# Side-chain replacements in a minibinder against a Stephania Bet v I/Major latex protein domain

The target was a Bet v I/Major latex protein domain-containing protein from Stephania.

Target sequence: MAQIHRLQVETEVKSSAAKFYNMVRNNMPDLTKVFPECYKNIEVVEGNGRSVGSVMLWKYVVVSPKVLATKEKIEVIDDKSRSITYKVIEGEIMDIYRSFSLKIQVYEKSGGGSLVKWFVEFEKANDAVPSPNHFMNLLDMASKKLDAYLIKA

Starting binder sequence: MSKSESELAELREAIRSEIRDPELRRAAMEAYDYFRDRIEEARREGGEETPEEDRLVMILKLLIADAIQLEETEDPEEFERRVREALG

Predicted starting complex, target first:
């Protein structure tokens, strides 16, 4: 049955699209430096972290201090359109989502700055599972914190 | 104390300490009470640390996280809609 749902969030950032995309493309583990209250560790566990097939382990918290973990695999990289697609392949969220994928796309804005779009596609394990609104908020917050870091760097 | 009991205590405290709006806090506590009861029921029927217990705890965590976020918008009707969806 087609139970795949889609959400998106847009964040306006001051950094150029090239600069923002490069941070995500090559330096995403630095998110633990700029958003440490949520992200505790991000590390490459398969591949080099910058190519299709690489797997990253993300350690994070939700409300309580218990550390949760997900493994995210890079499925698609399109540097021409500044887009990366990730798929969750393991973690506690798979107890409630049968599938969960994320895509970033970064657009240049006329007049300067960029528009960062995150798309999430997911399949709920049952009808009681809420949409991942918290994770959409985290993507928006992460984009803002990364932008602030890039502007001051 | 079991893993879920310890985490439930922390979630209850998060509702009390991080949600300031009385209406939102009341709604979040009602959701907490509902899920706590279902978690305890799942333990009685299936034993400790079952997959159903783990799913219920994760759902409750996401709902509490939503309430904390929605306090910034002062939109308790949206939270009530999300809770109703989760309750079926």
């Amino acid at each position: 049955m087609a139970q795949i749902h889609r959400l998106q969030v847009e964040t306006e950032v001051k950094s150029s699209a090239a600069k923002f995309y490069n941070m995500v493309r090559n330096n995403m583990p630095d998110l633990t430096k700029v958003f440490p209250e949520c992200y505790k560790n991000i590390e490459v566990v398969e591949g080099n972290g910058r190519s299709v097939g690489s797997v990253m382990l993300w350690k994070y918290v939700v409300v309580s201090p218990k550390v949760l973990a997900t493994k995210e695999k890079i499925e698609v990289i399109d540097d021409k359109s500044r887009s990366i697609t990730y798929k969750v392949i393991e973690g506690e969220i798979m107890d409630i989502y049968r599938s969960f994928s994320l895509k970033i796309q970064v657009y240049e804005k006329s007049g300067g700055g960029s528009l960062v779009k995150w798309f999430v596609e997911f399949e709920k394990a049952n009808d009681a599972v809420p949409s991942p609104n918290h994770f959409m908020n985290l993507l928006d917050m992460a984009s803002k914190k990364l932008d602030a870091y890039l502007i001051k760097a | 104390m079991s893993k879920s009991e310890s985490e439930l205590a922390e979630l209850r405290e998060a509702i009390r300490s991080e949600i300031r709006d009385p209406e939102l806090r009341r709604a979040a506590m009602e959701a907490y009470d509902y899920f706590r009861d279902r978690i305890e029921e799942a333990r009685r029927e299936g034993g400790e640390e079952t997959p159903e217990e783990d799913r219920l705890v994760m759902i409750l965590k996401l709902l509490i996280a939503d309430a904390i976020q929605l306090e910034e918008t002062e939109d308790p009707e949206e939270f009530e809609r999300r809770v109703r969806e989760a309750l079926g």

All structures and binding effects described here were predicted by computation, and none was measured.

Trial 1. I59V, L63S and I64V together were a large predicted loss against the starting design. The binder's Ile59 had rested on target Val129 and Pro130, Leu63 had grazed Pro130, and Ile64 had met target Val63. The variant could not be placed reliably. Each replacement removed nonpolar bulk, which may have weakened the hydrophobic fit.

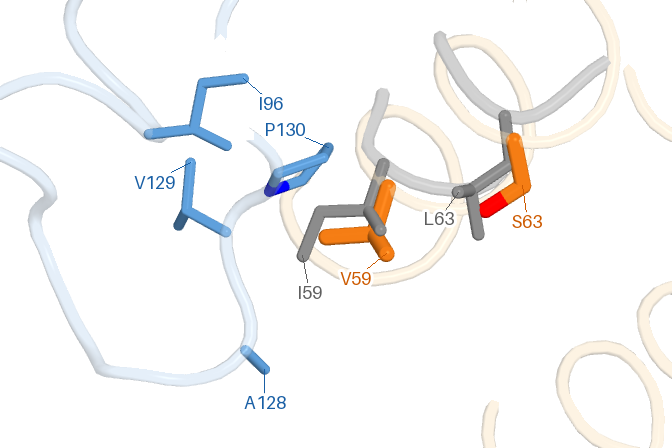
I59V and L63S, overlaid on the earlier pose near target Val129 and Pro130, with old side chains gray, new ones orange and target residues blue. The close-ups each come from a single predicted structure, whose polar contacts are dashed; the text follows the consensus of the predictions, so the two can differ.

Trial 2. R12L, I59T and E72A left the binder's predicted hold looser than that of the current lead, still the starting design. Binder positions 12 and 72 had no stable contact before or after. The smaller, polar Thr59 kept target Pro130 but lost Val129, a plausible cost on a nonpolar surface. The binder's first helix also lost contact with target Ser64 and Pro65.

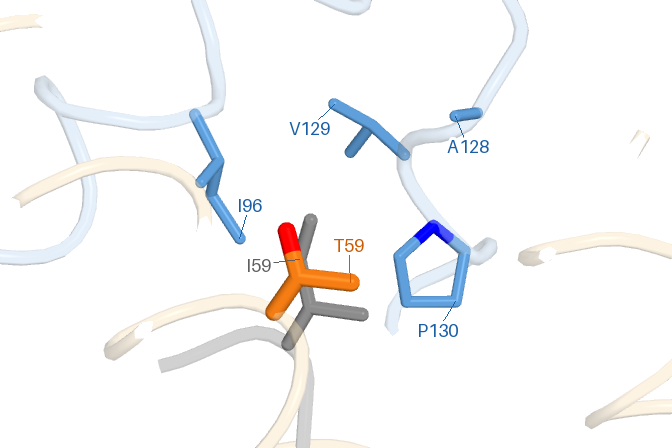
I59T near target Ile96, Ala128, Val129 and Pro130.

Trial 3. For E7Y, E10Y and K61F, the prediction was a major setback. The binder's Glu7 had hydrogen-bonded to target Ser64 and lain against Lys66, while Glu10 met target Pro65 and Lys61 met target Val62. No dependable binding mode emerged. Aromatic rings may have been too bulky around this loop, where flexible, charged side chains had fitted.

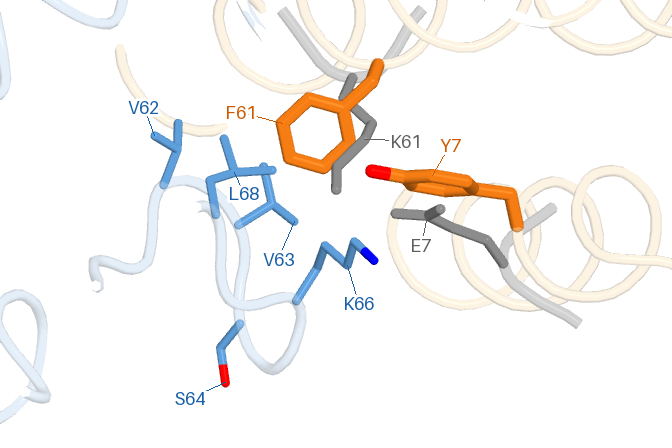
K61F and E7Y beside the target loop from Val62 to Lys66.

Trial 4. K3I and E10A were a loss for predicted binding. In the binder's first helix, Ile3 reached target Lys66, where Lys3 had made no lasting contact, but Ala10 only brushed the Pro65 that Glu10 had covered. Binder Lys61 gained hydrogen bonds to the same loop, while Met58 lost target Glu92. The lost packing may have outweighed these gains.

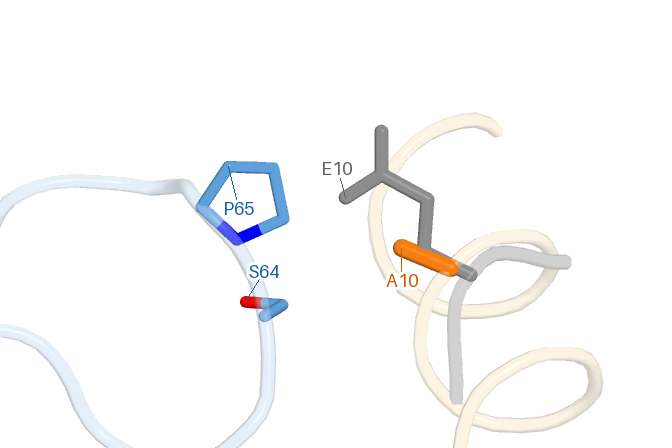
E10A beside target Ser64 and Pro65.

Trial 5. E7W, M58E and Q69H left the modelled hold far looser, with no trustworthy pose. The binder's Met58, in the third helix, had nestled among target Leu68, Glu92, Ile93 and Ile96, and a carboxylate would be expected to suit this largely nonpolar site, with its acidic neighbor, poorly. However, Glu7 at target Ser64 and Gln69 at target Asn137 were also replaced, so the cause was not isolated.

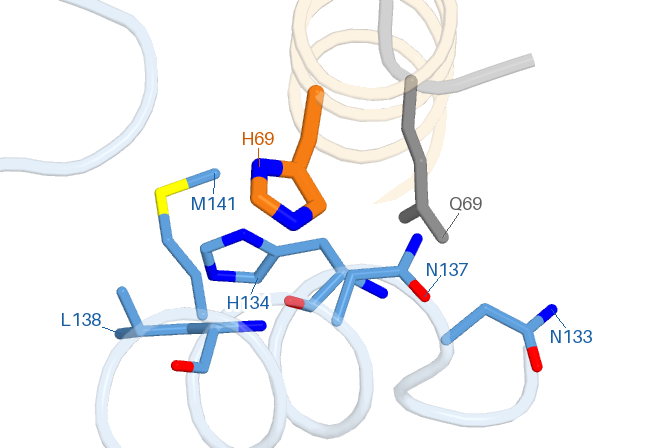
Q69H near target Asn133, His134 and Asn137.

Trial 6. The computed result for R55S and I59V was a setback. The binder's Arg55 had lain across target Asp95 and Ile96, which serine scarcely reached, whereas Val59 retained the isoleucine's contacts with target Val129 and Pro130. Binder Glu7 lost its hydrogen bond to target Ser64. The contacts did not establish which shortening mattered.

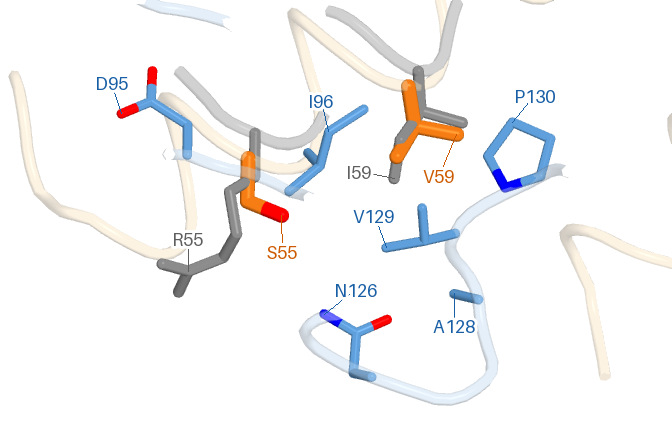
I59V and R55S near target Asp95, Ile96, Val129 and Pro130.

Trial 7. M58S, I59M and Q69Y were a heavy predicted loss, and the binder's position became uncertain. Serine was probably too small to fill the space Met58 had occupied between target Leu68 and Ile96. The altered shapes at binder position 59, by target Pro130, and position 69, by target Asn137, could also have contributed.

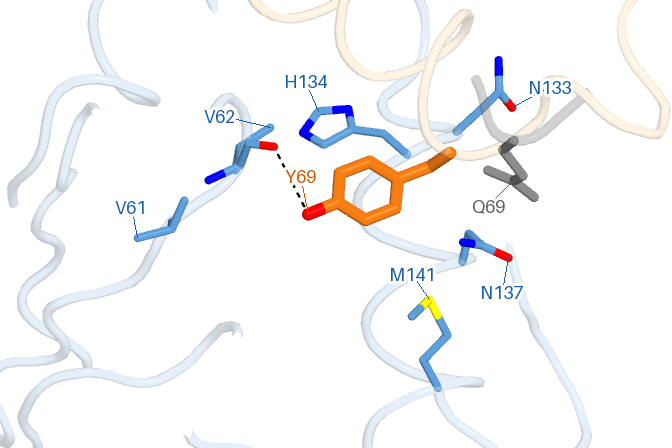
Q69Y near target His134, Asn137 and Met141.

Trial 8. L11A, A65G and E85R loosened the predicted hold greatly, leaving no reliable placement. The binder's Leu11 had covered target Val63, Ala65 had sat against target His134, and Glu85 had formed a salt bridge with target Lys124. The replacements removed packing surface, put flexible glycine into a helix and reversed a charge, any of which might have been harmful.

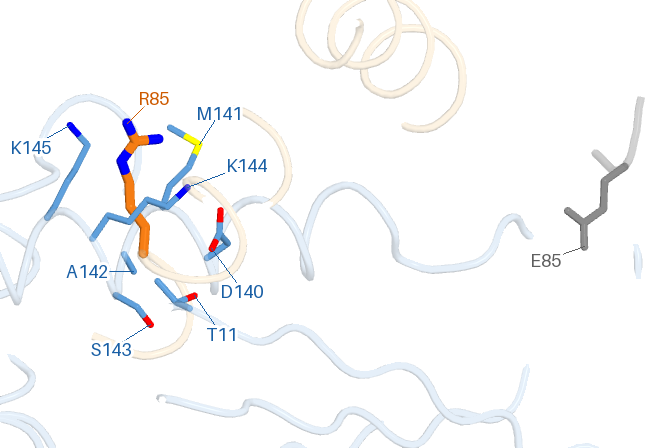
E85R, overlaid on the earlier pose, near target Thr11 and Asp140 to Lys145.

Trial 9. For R55K, D66T and Q69L, the prediction was a severe setback without a credible pose. Lysine preserved the binder's positive charge beside target Asp95. Asp66 had lightly contacted target Asn133 and His134, and Gln69 had met Asn137, so making these binder positions less polar may have suited that polar target helix badly.

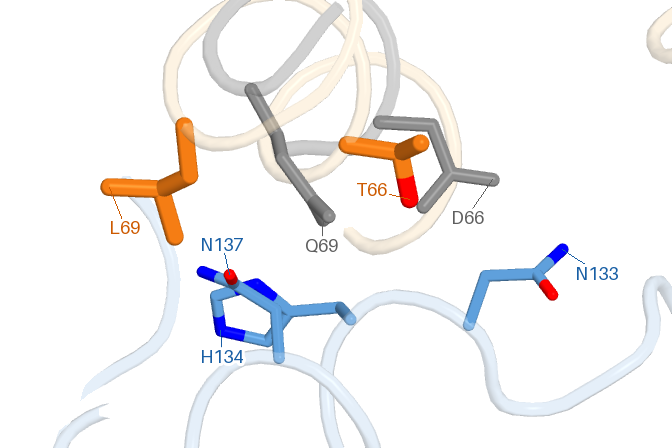
Q69L and D66T, overlaid on the earlier pose, near target Asn133, His134 and Asn137.

Trial 10. R55A and K61R were a gain for predicted binding, and the variant became the current lead. The binder's Lys61 had contacted target Val62, whereas the longer arginine also spread over Val63 and Lys66. Ala55 largely withdrew from target Asp95 and Ile96, as serine had in trial 6, so a long side chain there appeared dispensable. Binder Gln69 also gained a hydrogen bond to target His134. Wider coverage of the loop was a plausible explanation, though neither replacement was tested alone.

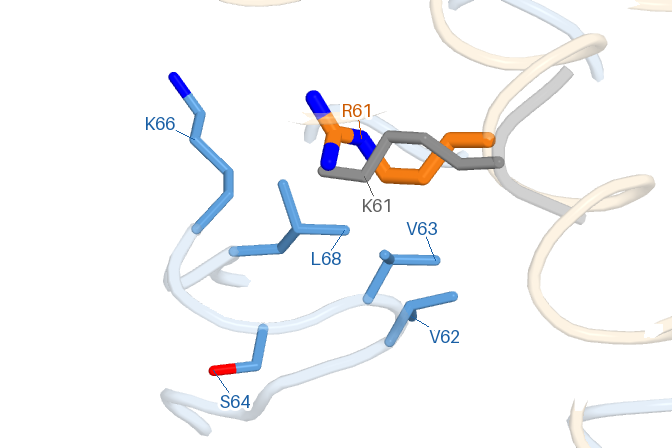
K61R beside target Val62, Val63, Lys66 and Leu68.

Trial 11. I59P and Q69L left the modelled hold much looser than the current lead's. Binder Pro59 kept target Ile96 and Pro130 but lost Ala128 and Val129, and proline tends to distort helices. Leu69 still met target Asn137 but could not reproduce glutamine's hydrogen bonds to His134. Both changes probably cost something.

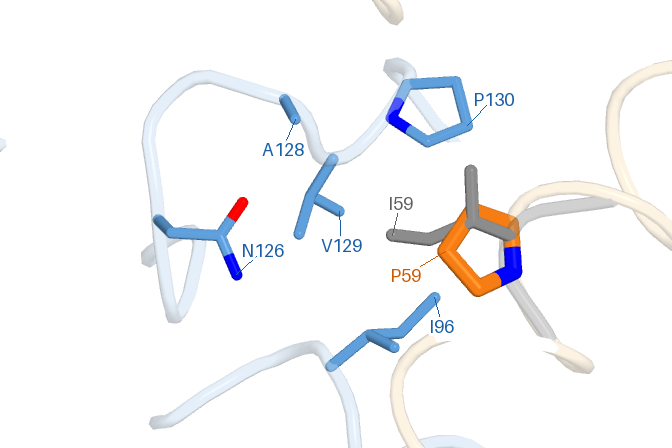
I59P near target Ile96, Ala128, Val129 and Pro130.

Trial 12. The computed result for E7D, D54R and L62V was an improvement, and all three were carried forward. The binder's Asp54 had faced the like-charged target Asp95, whereas Arg54 lay against it and formed a salt bridge. Asp7 preserved the salt bridge that Glu7 now made with target Lys66. Binder Val62 gave up the leucine's contacts with target Ile96 and Tyr97, kept Pro130 and reached His134. Turning repulsion into attraction was the most evident benefit, although it was not isolated.

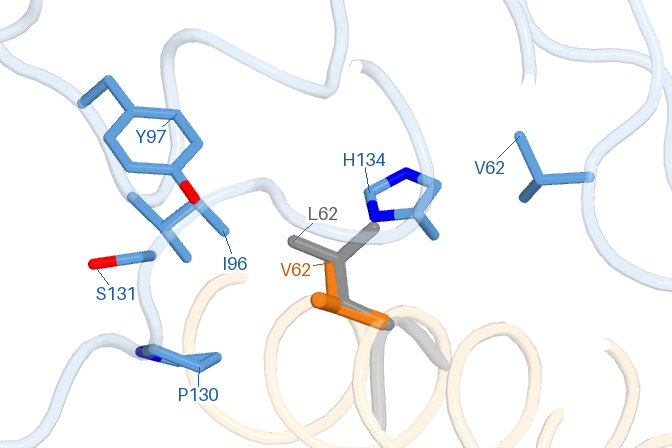
L62V near target Ile96, Tyr97, Pro130 and His134.

Trial 13. D21H, A27L and E85A were a predicted gain and were retained in the current lead. Binder position 21, in a loop, and position 27, in the second helix, made no stable target contact before or after. Glu85 had by then lost its own contact, and alanine only skimmed target Asp127 and Ala128. The contacts did not explain the result.

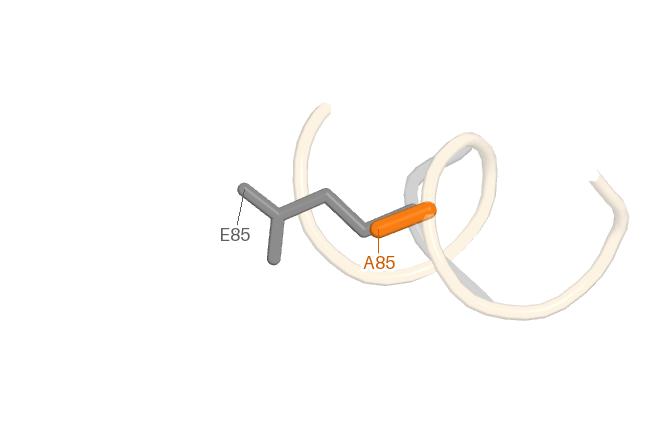
E85A, with no target residue near enough to be drawn.

Trial 14. K3E, E18L and G46P left the predicted hold about as it was and were not kept. Binder positions 3 and 46 remained without steady contacts, and Leu18 grazed target Ser64 as the glutamate had. Binder Ile68 newly met target Val63. These peripheral positions appeared to contribute little.

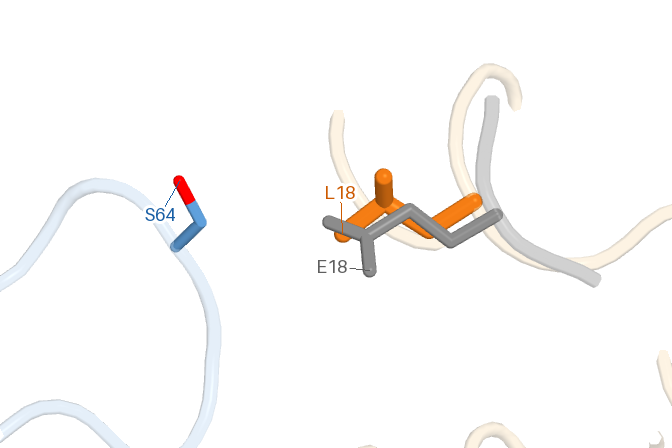
E18L near target Ser64.

Trial 15. For I59L, L63A and A86D, the prediction was a setback. Binder Leu59 kept target Ile96 and Val129 but lost Ala128 and Pro130, and Ala63 lost the leucine's contact with Pro130. Position 86, previously just brushing target Ala128, now met target Arg6 and made a backbone hydrogen bond with it. Binder Val62 also left Pro130, suggesting that the binder had shifted as its grip on this proline weakened.

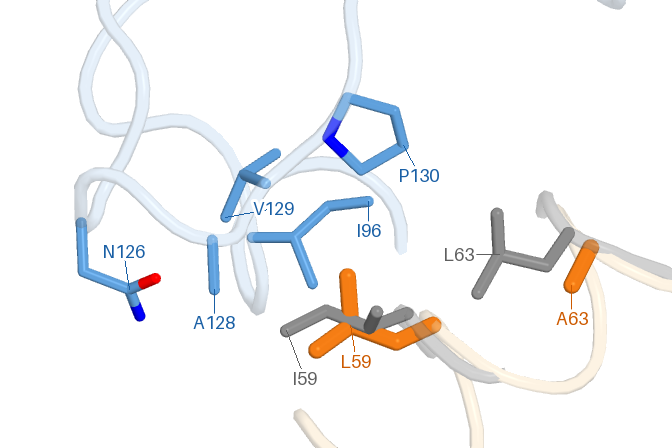
I59L and L63A near target Ile96, Val129 and Pro130.

Trial 16. E18L and I64V were predicted to be roughly binding-neutral, and the current lead stood. Binder Leu18 lost the glutamate's faint contact with target Ser64, while Val64 met target Val63 as isoleucine had. This tolerance suggested that the other replacements drove the loss in trial 1, although the background differed.

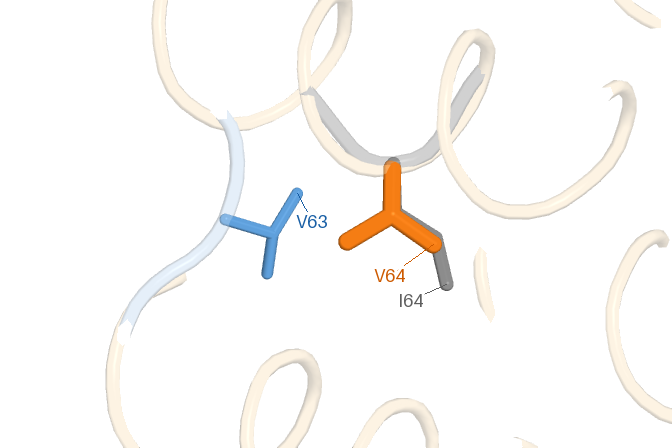
I64V against target Val63.

The best design was that of trial 13, carrying E7D, D21H, A27L, D54R, R55A, K61R, L62V and E85A. Its interface was modelled with confidence, and its predicted binding was far better than that of the starting design.

Final binder sequence: MSKSESDLAELREAIRSEIRHPELRRLAMEAYDYFRDRIEEARREGGEETPEERALVMILRVLIADAIQLEETEDPEEFERRVRAALG

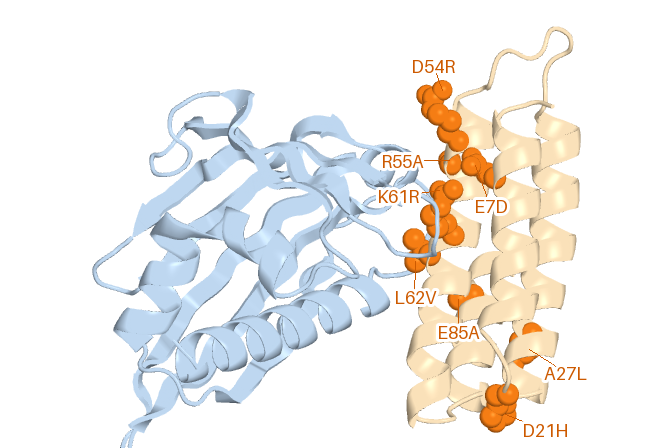
The final complex, with the target pale blue, the binder pale orange and side chains that differ from the start as orange spheres.

The predictions favored a nonpolar core on the binder's third helix. Met58 covered target Leu68 and Ile96, Ile59 spanned target Ile96 and Ala128 to Pro130, and the binder's Val62 and Leu63 enclosed that proline. The target loop from Val62 to Lys66 was suited by aliphatic side chains at binder positions 11 and 64, a long arginine at 61, glutamate at 10 and an acid at 7 facing Lys66. At the polar edges, the favored design placed Arg54 opposite target Asp95, Ala65 against target His134, and the hydrogen-bonding Asp66 and Gln69 along the target helix bearing His134 and Asn137.

The predictions disfavored replacing binder Met58, Ile59 or Gln69, shrinking Leu63, crowding the target loop with aromatic rings, and placing proline or glycine in the third helix. Because every trial combined replacements, these remained inferences about the individual positions.